# Mutating a nanobody against a bacterial HIT protein

The target is a bacterial histidine triad (HIT) protein.

Target sequence: MPERFVLHPQLAADTFAVKELSLCRLVAMNCRAVPWLILVPRIAGAREIIDLAAAEQQQLIIEIALVSRLLQTEFKPDKINVAALGNVVPQLHVHIIARFTHDAAWPKPVWGNVNIEPYKPEDAEAFLNRLLNSKLLS

Starting nanobody, numbered sequentially rather than by an antibody scheme: QVQLVESGGGLVQPGGSLRLSCVDSRSINDDVTGNWYRQAPGKERELVAALFSGGITVYADSVKGRFTISRDNAKNTVYLQMRDLKPEDTAVYYCNLIRVLEDDGDPWGQGTQVTVSS

The two are predicted to dock like this:
Amino acid sequence: MPERFVLHPQLAADTFAVKELSLCRLVAMNCRAVPWLILVPRIAGAREIIDLAAAEQQQLIIEIALVSRLLQTEFKPDKINVAALGNVVPQLHVHIIARFTHDAAWPKPVWGNVNIEPYKPEDAEAFLNRLLNSKLLS
Amino acid sequence: QVQLVESGGGLVQPGGSLRLSCVDSRSINDDVTGNWYRQAPGKERELVAALFSGGITVYADSVKGRFTISRDNAKNTVYLQMRDLKPEDTAVYYCNLIRVLEDDGDPWGQGTQVTVSS
């Protein structure tokens, strides 16, 4: 049997599973500080971008751009940060984060500079509703 | 691959109610996101409702207040309760599950037809 894609337990614990795209599972970080999405290529054993086939690398960039447009449209951030940091969670995953000059970490990266505080239930519903009703994710 | 089985569709008059069921051969737990989509002829498949971990729910604007998504893990079933049905709700309805810890993406089943007509 071919090896199966399984989302890393830490990513599963920290996120809401939003949607399956052509290549990636789109998940949303349960962190109210900033709108924070993650793309996880559904390729078993992938740790680095270079573990993906060339067509998969191209598709990953397409999906990063899609998610970036989603964040820009819905939240109108001052910047979007895109990063793949795999020291703790080695499964390949790409963060796409809406940043504001008034957010708690500005101008620093969010890692180590925001409190990871979950959404209240009604706020999570509103956030996820904005994502899932966007025409960009249809 | 695993097959999802949707059921509960049918012909109903405007204002009526239906409850759709989505049964998966694999177990369902609290970490599974359950989704209902629909596709009318000539249109793209669109999200109707989603149920996330922690009981968080999301609905398309066109169905909010009329449809309710729920889950029964003991029965491996996700439900869509539809009330106050309108002709524009006519479509094939598909369920889709996103498993946080388990593999294989999301097979689509055959769907279940809902027709709202007098």
């Amino acid at each position: 049997m071919p090896e199966r894609f399984v989302l890393h337990p830490q990513l599963a614990a920290d996120t809401f599973a939003v949607k399956e795209l052509s290549l990636c599972r789109l998940v949303a970080m349960n962190c109210r500080a900033v709108p924070w999405l993650i793309l996880v290529p559904r390729i078993a054993g992938a740790r680095e971008i270079i573990d993906l086939a060339a067509a998969e690398q191209q598709q990953l960039i397409i999906e990063i751009a899609l998610v970036s447009r989603l964040l820009q449209t819905e939240f109108k951030p001052d910047k979007i940060n895109v990063a793949a940091l795999g020291n703790v969670v080695p499964q390949l995953h790409v963060h796409i984060i809406a940043r504001f000059t008034h957010d708690a970490a500005w101008p620093k990266p969010v890692w180590g500079n925001v409190n990871i505080e979950p959404y209240k239930p009604e706020d999570a519903e509103a956030f996820l509703n904005r994502l899932l009703n966007s025409k960009l994710l249809s | 691959q695993v097959q999802l089985v949707e059921s509960g569709g049918g012909l109903v008059q405007p204002g009526g109610s239906l409850r759709l069921s989505c049964v998966d051969s694999r177990s369902i737990n609290d970490d599974v996101t359950g989704n209902w989509y629909r596709q009318a002829p000539g249109k793209e498949r669109e999200l109707v409702a989603a149920l996330f971990s922690g009981g968080i729910t999301v609905y398309a604007d066109s169905v909010k207040g009329r449809f309710t998504i729920s889950r029964d893990n003991a029965k491996n079933t996700v439900y869509l309760q539809m009330r106050d049905l309108k002709p524009e709700d006519t479509a094939v309805y598909y369920c889709n599950l996103i498993r946080v810890l388990e593999d294989d993406g999301d097979p689509w089943g055959q769907g279940t037809q809902v027709t709202v007509s007098s």

All structures here were computed, and every statement about binding rests on a predicted rating of the interface, not on a measurement.

1. I56K ranked lower than the starting design. In the nanobody's CDR2, I56 had rested against target P121, A124 and E125, on a helix. The lysine variant could not be placed with confidence, so its contacts are unknown. Despite the nearby glutamate, this largely nonpolar patch probably suited a hydrocarbon side chain better than a charged one.

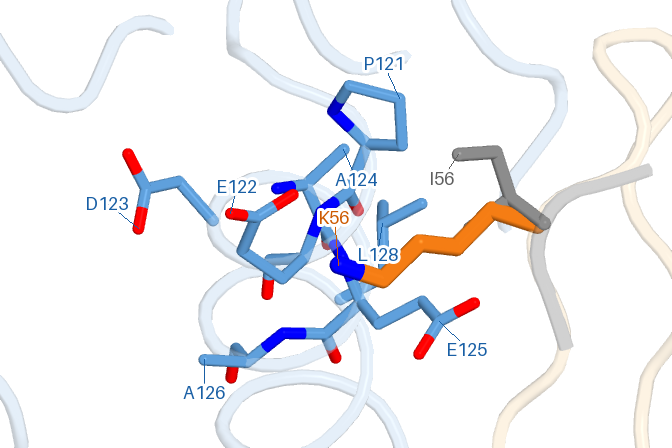
I56K laid onto the earlier pose near target P121, A124 and E125, with the old side chain gray, the new one orange and target residues blue. Dashes in these pictures mark polar contacts in a single prediction; the text follows the consensus of the predictions, so the two can differ.

2. E102Y, in CDR3, ranked higher and became the running best. The glutamate had only grazed target F5 and R25, whereas the tyrosine lay against V6 and hydrogen-bonded to R25 through its backbone. Nearby, binder L101 gained a backbone-to-backbone hydrogen bond with target L7, and binder D103 met F5. An aromatic ring beside the valine plausibly helped seat the loop. That apparently outweighed the loss of two contacts, binder Y59 with N133 and I98 with A17, and the approach of binder R99 to the like-charged target R4.

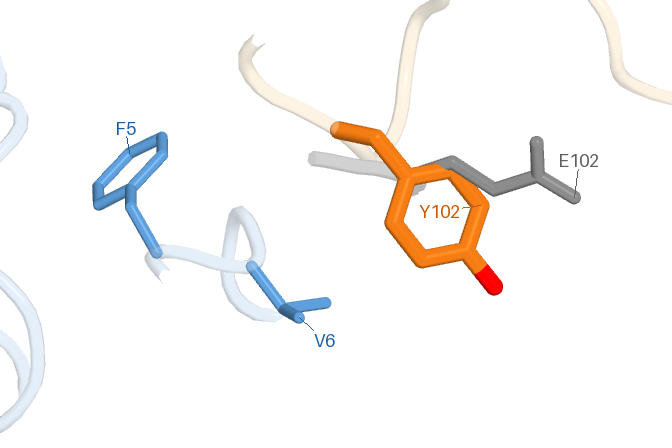
E102Y beside target F5 and V6.

3. The CDR2 pair I56M/T57V ranked lower than the running best. Methionine kept target P121 and A124 and exchanged E125 for F16, while position 57 still only brushed E125. Binder E44 gained a salt bridge to K135, but T33 lost its hydrogen bond to the target's A17 backbone and D103 left F5. Neither mutation could be blamed separately.

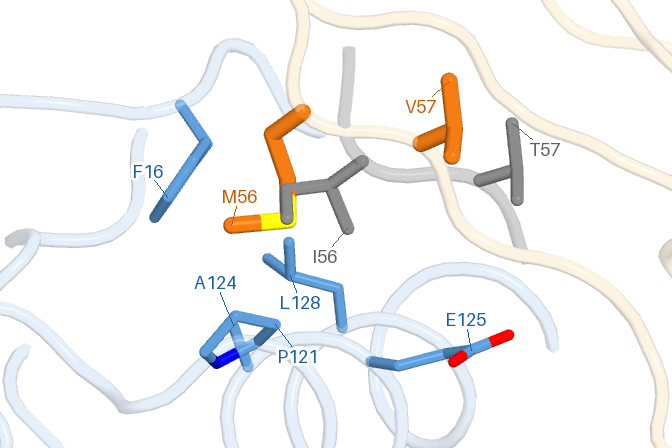
I56M/T57V with target F16, P121, A124, E125 and L128.

4. With D104S, the design ranked higher, and the serine was carried forward. The CDR3 aspartate had made no lasting contact. Serine settled against target E20 and hydrogen-bonded to it through both side chain and backbone. The likely explanation is that a small hydroxyl donor could approach a carboxylate that aspartate would repel. The unfavorable pairing of binder R99 with target R4 also disappeared, although V100 lost its packing with A12, and D103 its packing with R42.

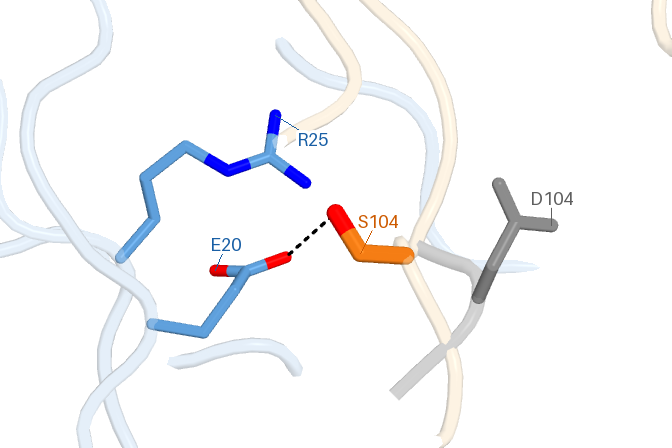
D104S beside target E20 and R25.

5. I56L/S104R ranked far lower. Binder I56 had been lying against target F16 and E125, and S104 had been bonded to E20. No reliable pose emerged for the variant. Replacing a small serine with a long arginine was the more drastic change chemically, but this round could not separate the two.

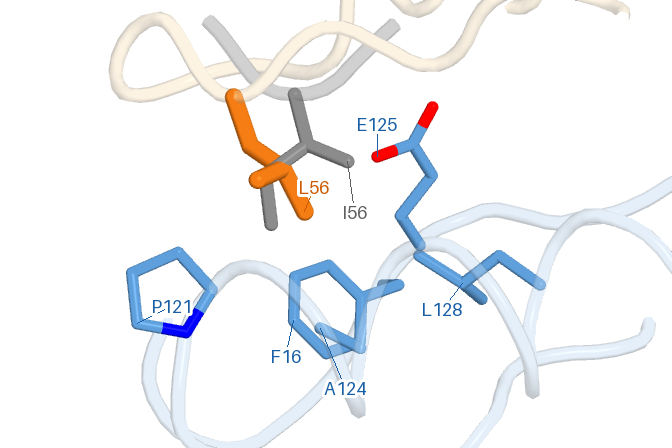
I56L among target F16, P121, A124, E125 and L128.

6. I98T/S104R also fell far lower in the ranking. The model was again too uncertain to read. Threonine shortened a CDR3 side chain that had covered target A17, K19 and E20 along a strand, and made it more polar. Arginine at 104 was common to this round and the previous one, which suggested that opposite charge alone could not replace serine's fit at E20, though arginine was never tested by itself.

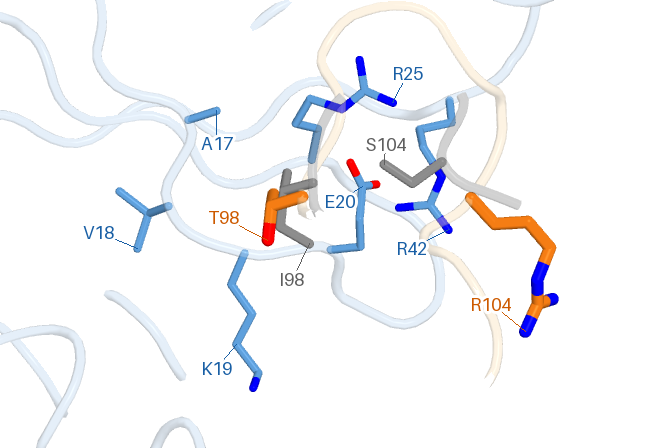
I98T/S104R with target A17, V18, K19, E20, R25 and R42.

7. L101G ranked far lower than the running best. The backbone hydrogen bond between this CDR3 position and target L7 vanished, leaving glycine just within reach of V6. Its neighbors suffered too: binder V100 lost its bond to R25, Y102 left V6 and D103 left F5, while I56 picked up A124. Glycine can make the same backbone bonds as leucine, so its flexibility probably unsettled the loop that presented them.

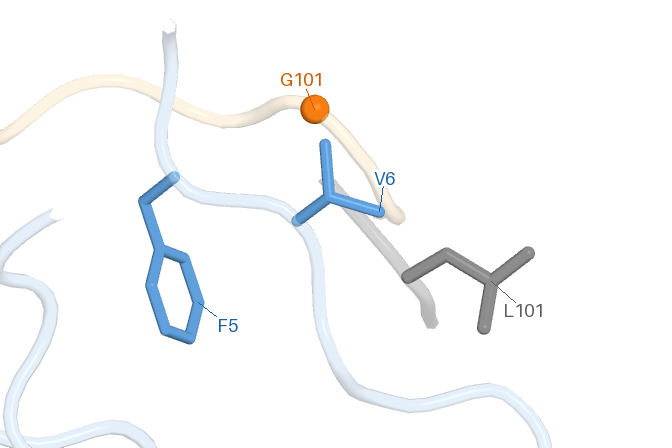
L101G near target F5 and V6, with the old binder laid onto the new pose.

8. Phenylalanine at the same position, L101F, ranked lower. It preserved the backbone bond to target L7 and added packing against A12. Binder V58 gained E125, while D103 lost F5. The extra contacts brought no benefit, perhaps because the rigid ring fitted less comfortably than leucine.

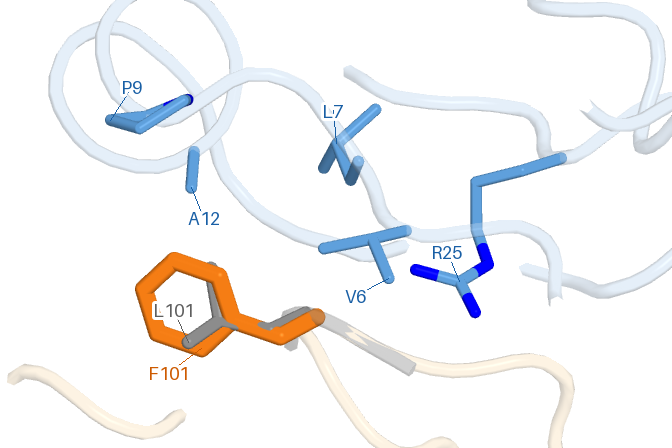
L101F with target V6, L7, P9, A12 and R25.

9. F52L ranked far lower. The CDR2 phenylalanine had spanned target F16, L128 and L132, a hydrophobic patch where a strand meets a helix. The leucine variant had no dependable placement. Leucine is also hydrophobic, so what went missing was presumably the ring's reach and flat surface.

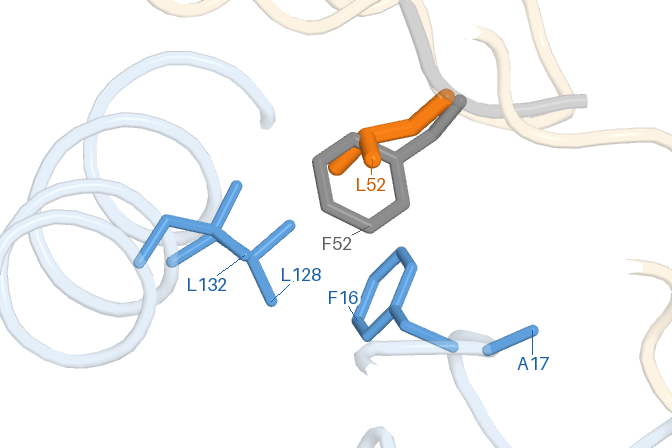
F52L laid onto the earlier pose, with target F16, A17, L128 and L132.

10. S104V left the design ranked far lower. Its position on the target could not be established. Valine is only a little larger than serine, but it is branched and has no hydroxyl to offer target E20. Together with the aspartate and arginine results, this pointed to a preference for a small, neutral hydrogen-bond donor.

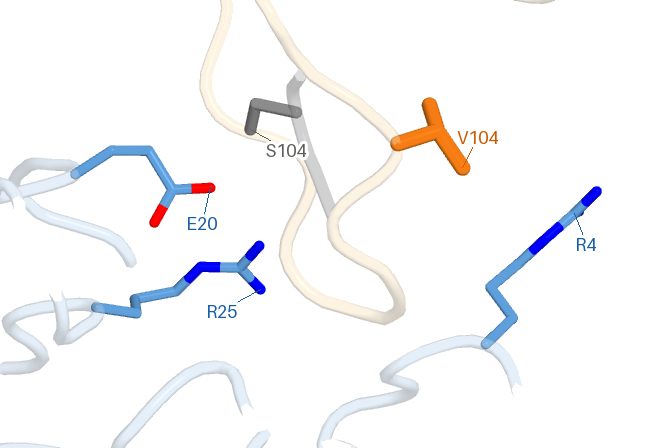
S104V laid onto the earlier pose, near target R4, E20 and R25.

11. I56L/R99Y ranked far higher, and both mutations entered the running best. Where isoleucine had touched target F16 and E125, leucine contacted F16, P121 and A124, a more uniformly nonpolar set. In CDR3, tyrosine kept arginine's backbone bond to R25 while removing a positive charge near that basic target residue. The framework engaged as well, with binder Y37 hydrogen-bonding to the L132 backbone and E44 forming a salt bridge with K135. Binder T33 gave up its bond to A17, and V58 left L128 and L132. Credit could not be divided, but leucine's presence here strengthened the suspicion against S104R in round 5.

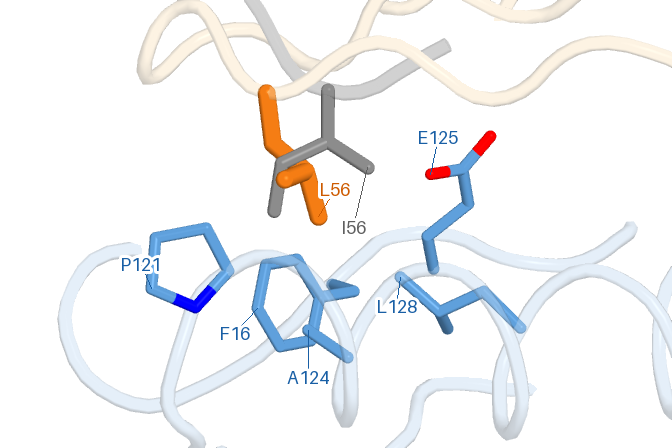
I56L with target F16, P121, A124, E125 and L128.

12. G34L, in CDR1, ranked lower than the new running best. Neither residue held a contact with the target, so the effect looked indirect. Binder T33 regained A17 and E44 hydrogen-bonded to S138, but three framework interactions went: Y37 with L132, E44's salt bridge with K135 and L47's backbone bond with N133. The added bulk may have shifted how the nanobody sat on the target.

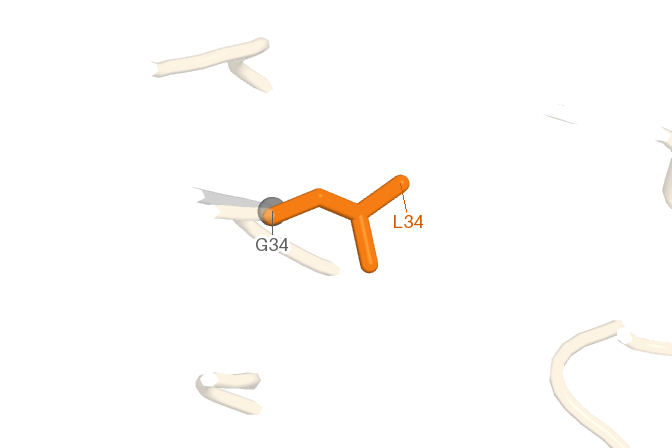
G34L, with no target residue close enough to be drawn.

13. The charge reversal D103K ranked far lower. This CDR3 aspartate had packed against target R42 and formed a salt bridge with it, despite lying near the acidic E20. Lysine lost both interactions and put a positive charge beside R42. The arginine therefore seemed to govern which charge belonged here.

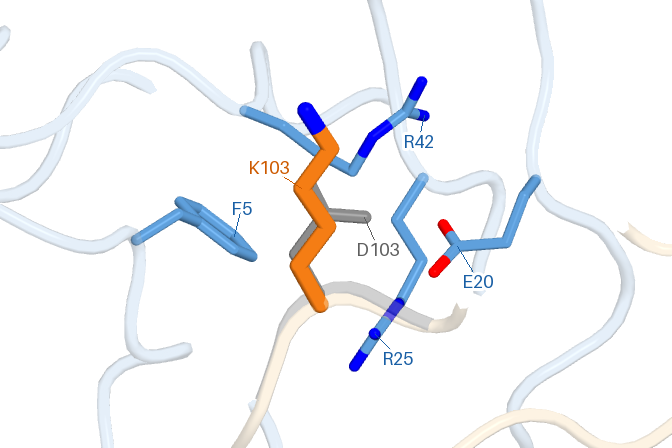
D103K with target F5, E20, R25 and R42.

14. For L56F/Y102F, the ranking was lower. The ring at 56 kept target P121 and A124 and reached E125 and L128, but left F16. Phenylalanine at 102 retained V6 and the backbone bond to R25, and added R4. Losing F16 or the tyrosine hydroxyl could have mattered, but the contacts did not settle it.

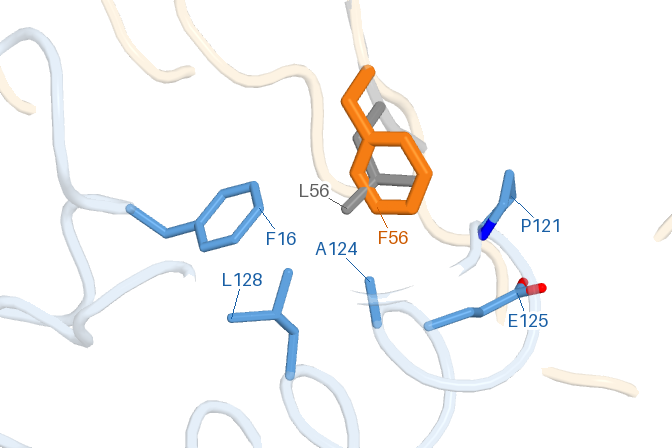
L56F among target F16, P121, A124, E125 and L128.

15. I28L/T57Y ranked lower as well. In CDR1, position 28 went from no stable contact to a marginal one with target R4. In CDR2, tyrosine merely skimmed E125, as threonine had. Binder D103 regained F5, and nothing in these contacts explained the drop.

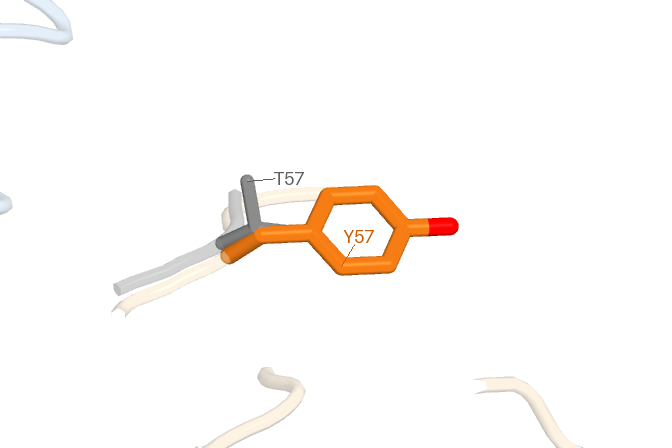
T57Y, with no target residue near enough to be drawn.

16. L101W ranked far lower. Tryptophan kept the backbone bond to target L7 and added packing against P9 and A12, so lost contacts were not the explanation. With glycine, phenylalanine and tryptophan all behind leucine, the position seemed to need enough side chain to steady the loop without crowding it.

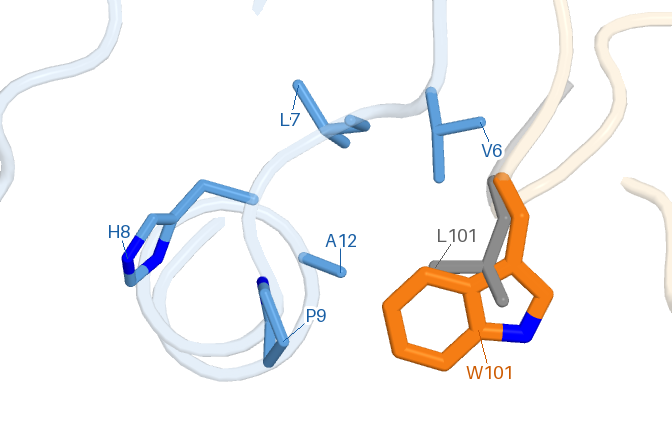
L101W with target V6, L7, H8, P9 and A12.

17. V100I, one added carbon in CDR3, ranked lower. Isoleucine retained the backbone bond to target R25 and reached A12, and binder T33 recovered its bond to A17. However, binder Y37 lost its bond to L132, L47 its bond to N133, and E44 its packing against K135. As in round 12, a local enlargement may have moved the framework away from the target's helix.

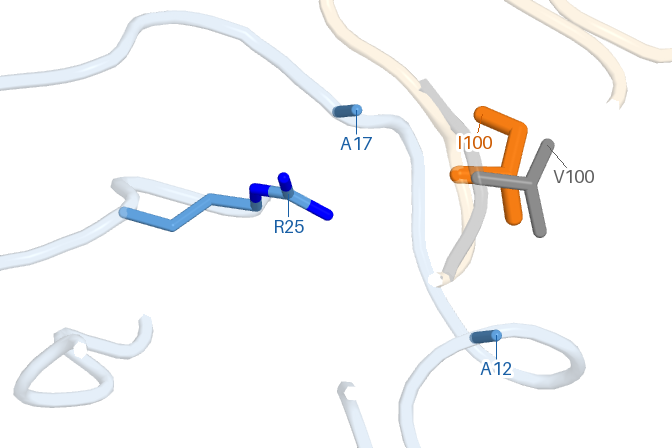
V100I beside target A12, A17 and R25.

The best design overall came from round 11 and carried I56L/R99Y/E102Y/D104S. It ranked far higher than the start, and its interface was predicted with confidence.

Final sequence: QVQLVESGGGLVQPGGSLRLSCVDSRSINDDVTGNWYRQAPGKERELVAALFSGGLTVYADSVKGRFTISRDNAKNTVYLQMRDLKPEDTAVYYCNLIYVLYDSGDPWGQGTQVTVSS

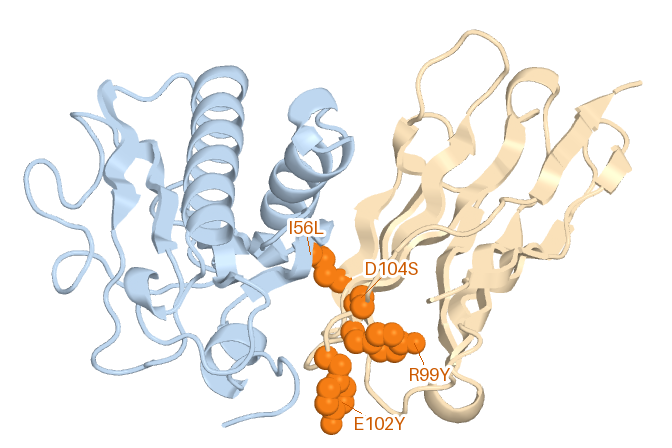
The whole final complex, with the target pale blue, the binder pale orange and side chains that differ from the start as orange spheres.

On this target, the predictions favor hydrophobic cover from CDR2. That means an aromatic F52 across target F16, L128 and L132, and an aliphatic residue at 56, leucine in the best design, against F16, P121 and A124. Along the same helix, the favored model has binder Y37, L47 and Y59 hydrogen-bonding to the target, and E44 and K64 pairing with K135 and E125.

In CDR3, the predictions favor a loop held by backbone hydrogen bonds, from positions 99, 100 and 102 to target R25 and from 101 to L7. The preferred side chains are a compact valine at 100, leucine at 101, tyrosine at 102 against V6, an acid at 103 for R42 and a small hydroxyl at 104 for E20. The best design also has I98 along the target strand and tyrosine at 99, though neither position was varied alone.

The predictions disfavor lysine at 56 or 103, a smaller residue at 52, glycine or aromatic rings at 101, aspartate, valine and probably arginine at 104, and extra bulk at 34 or 100. Added packing alone was a poor guide, since several variants touched more of the target and still ranked lower.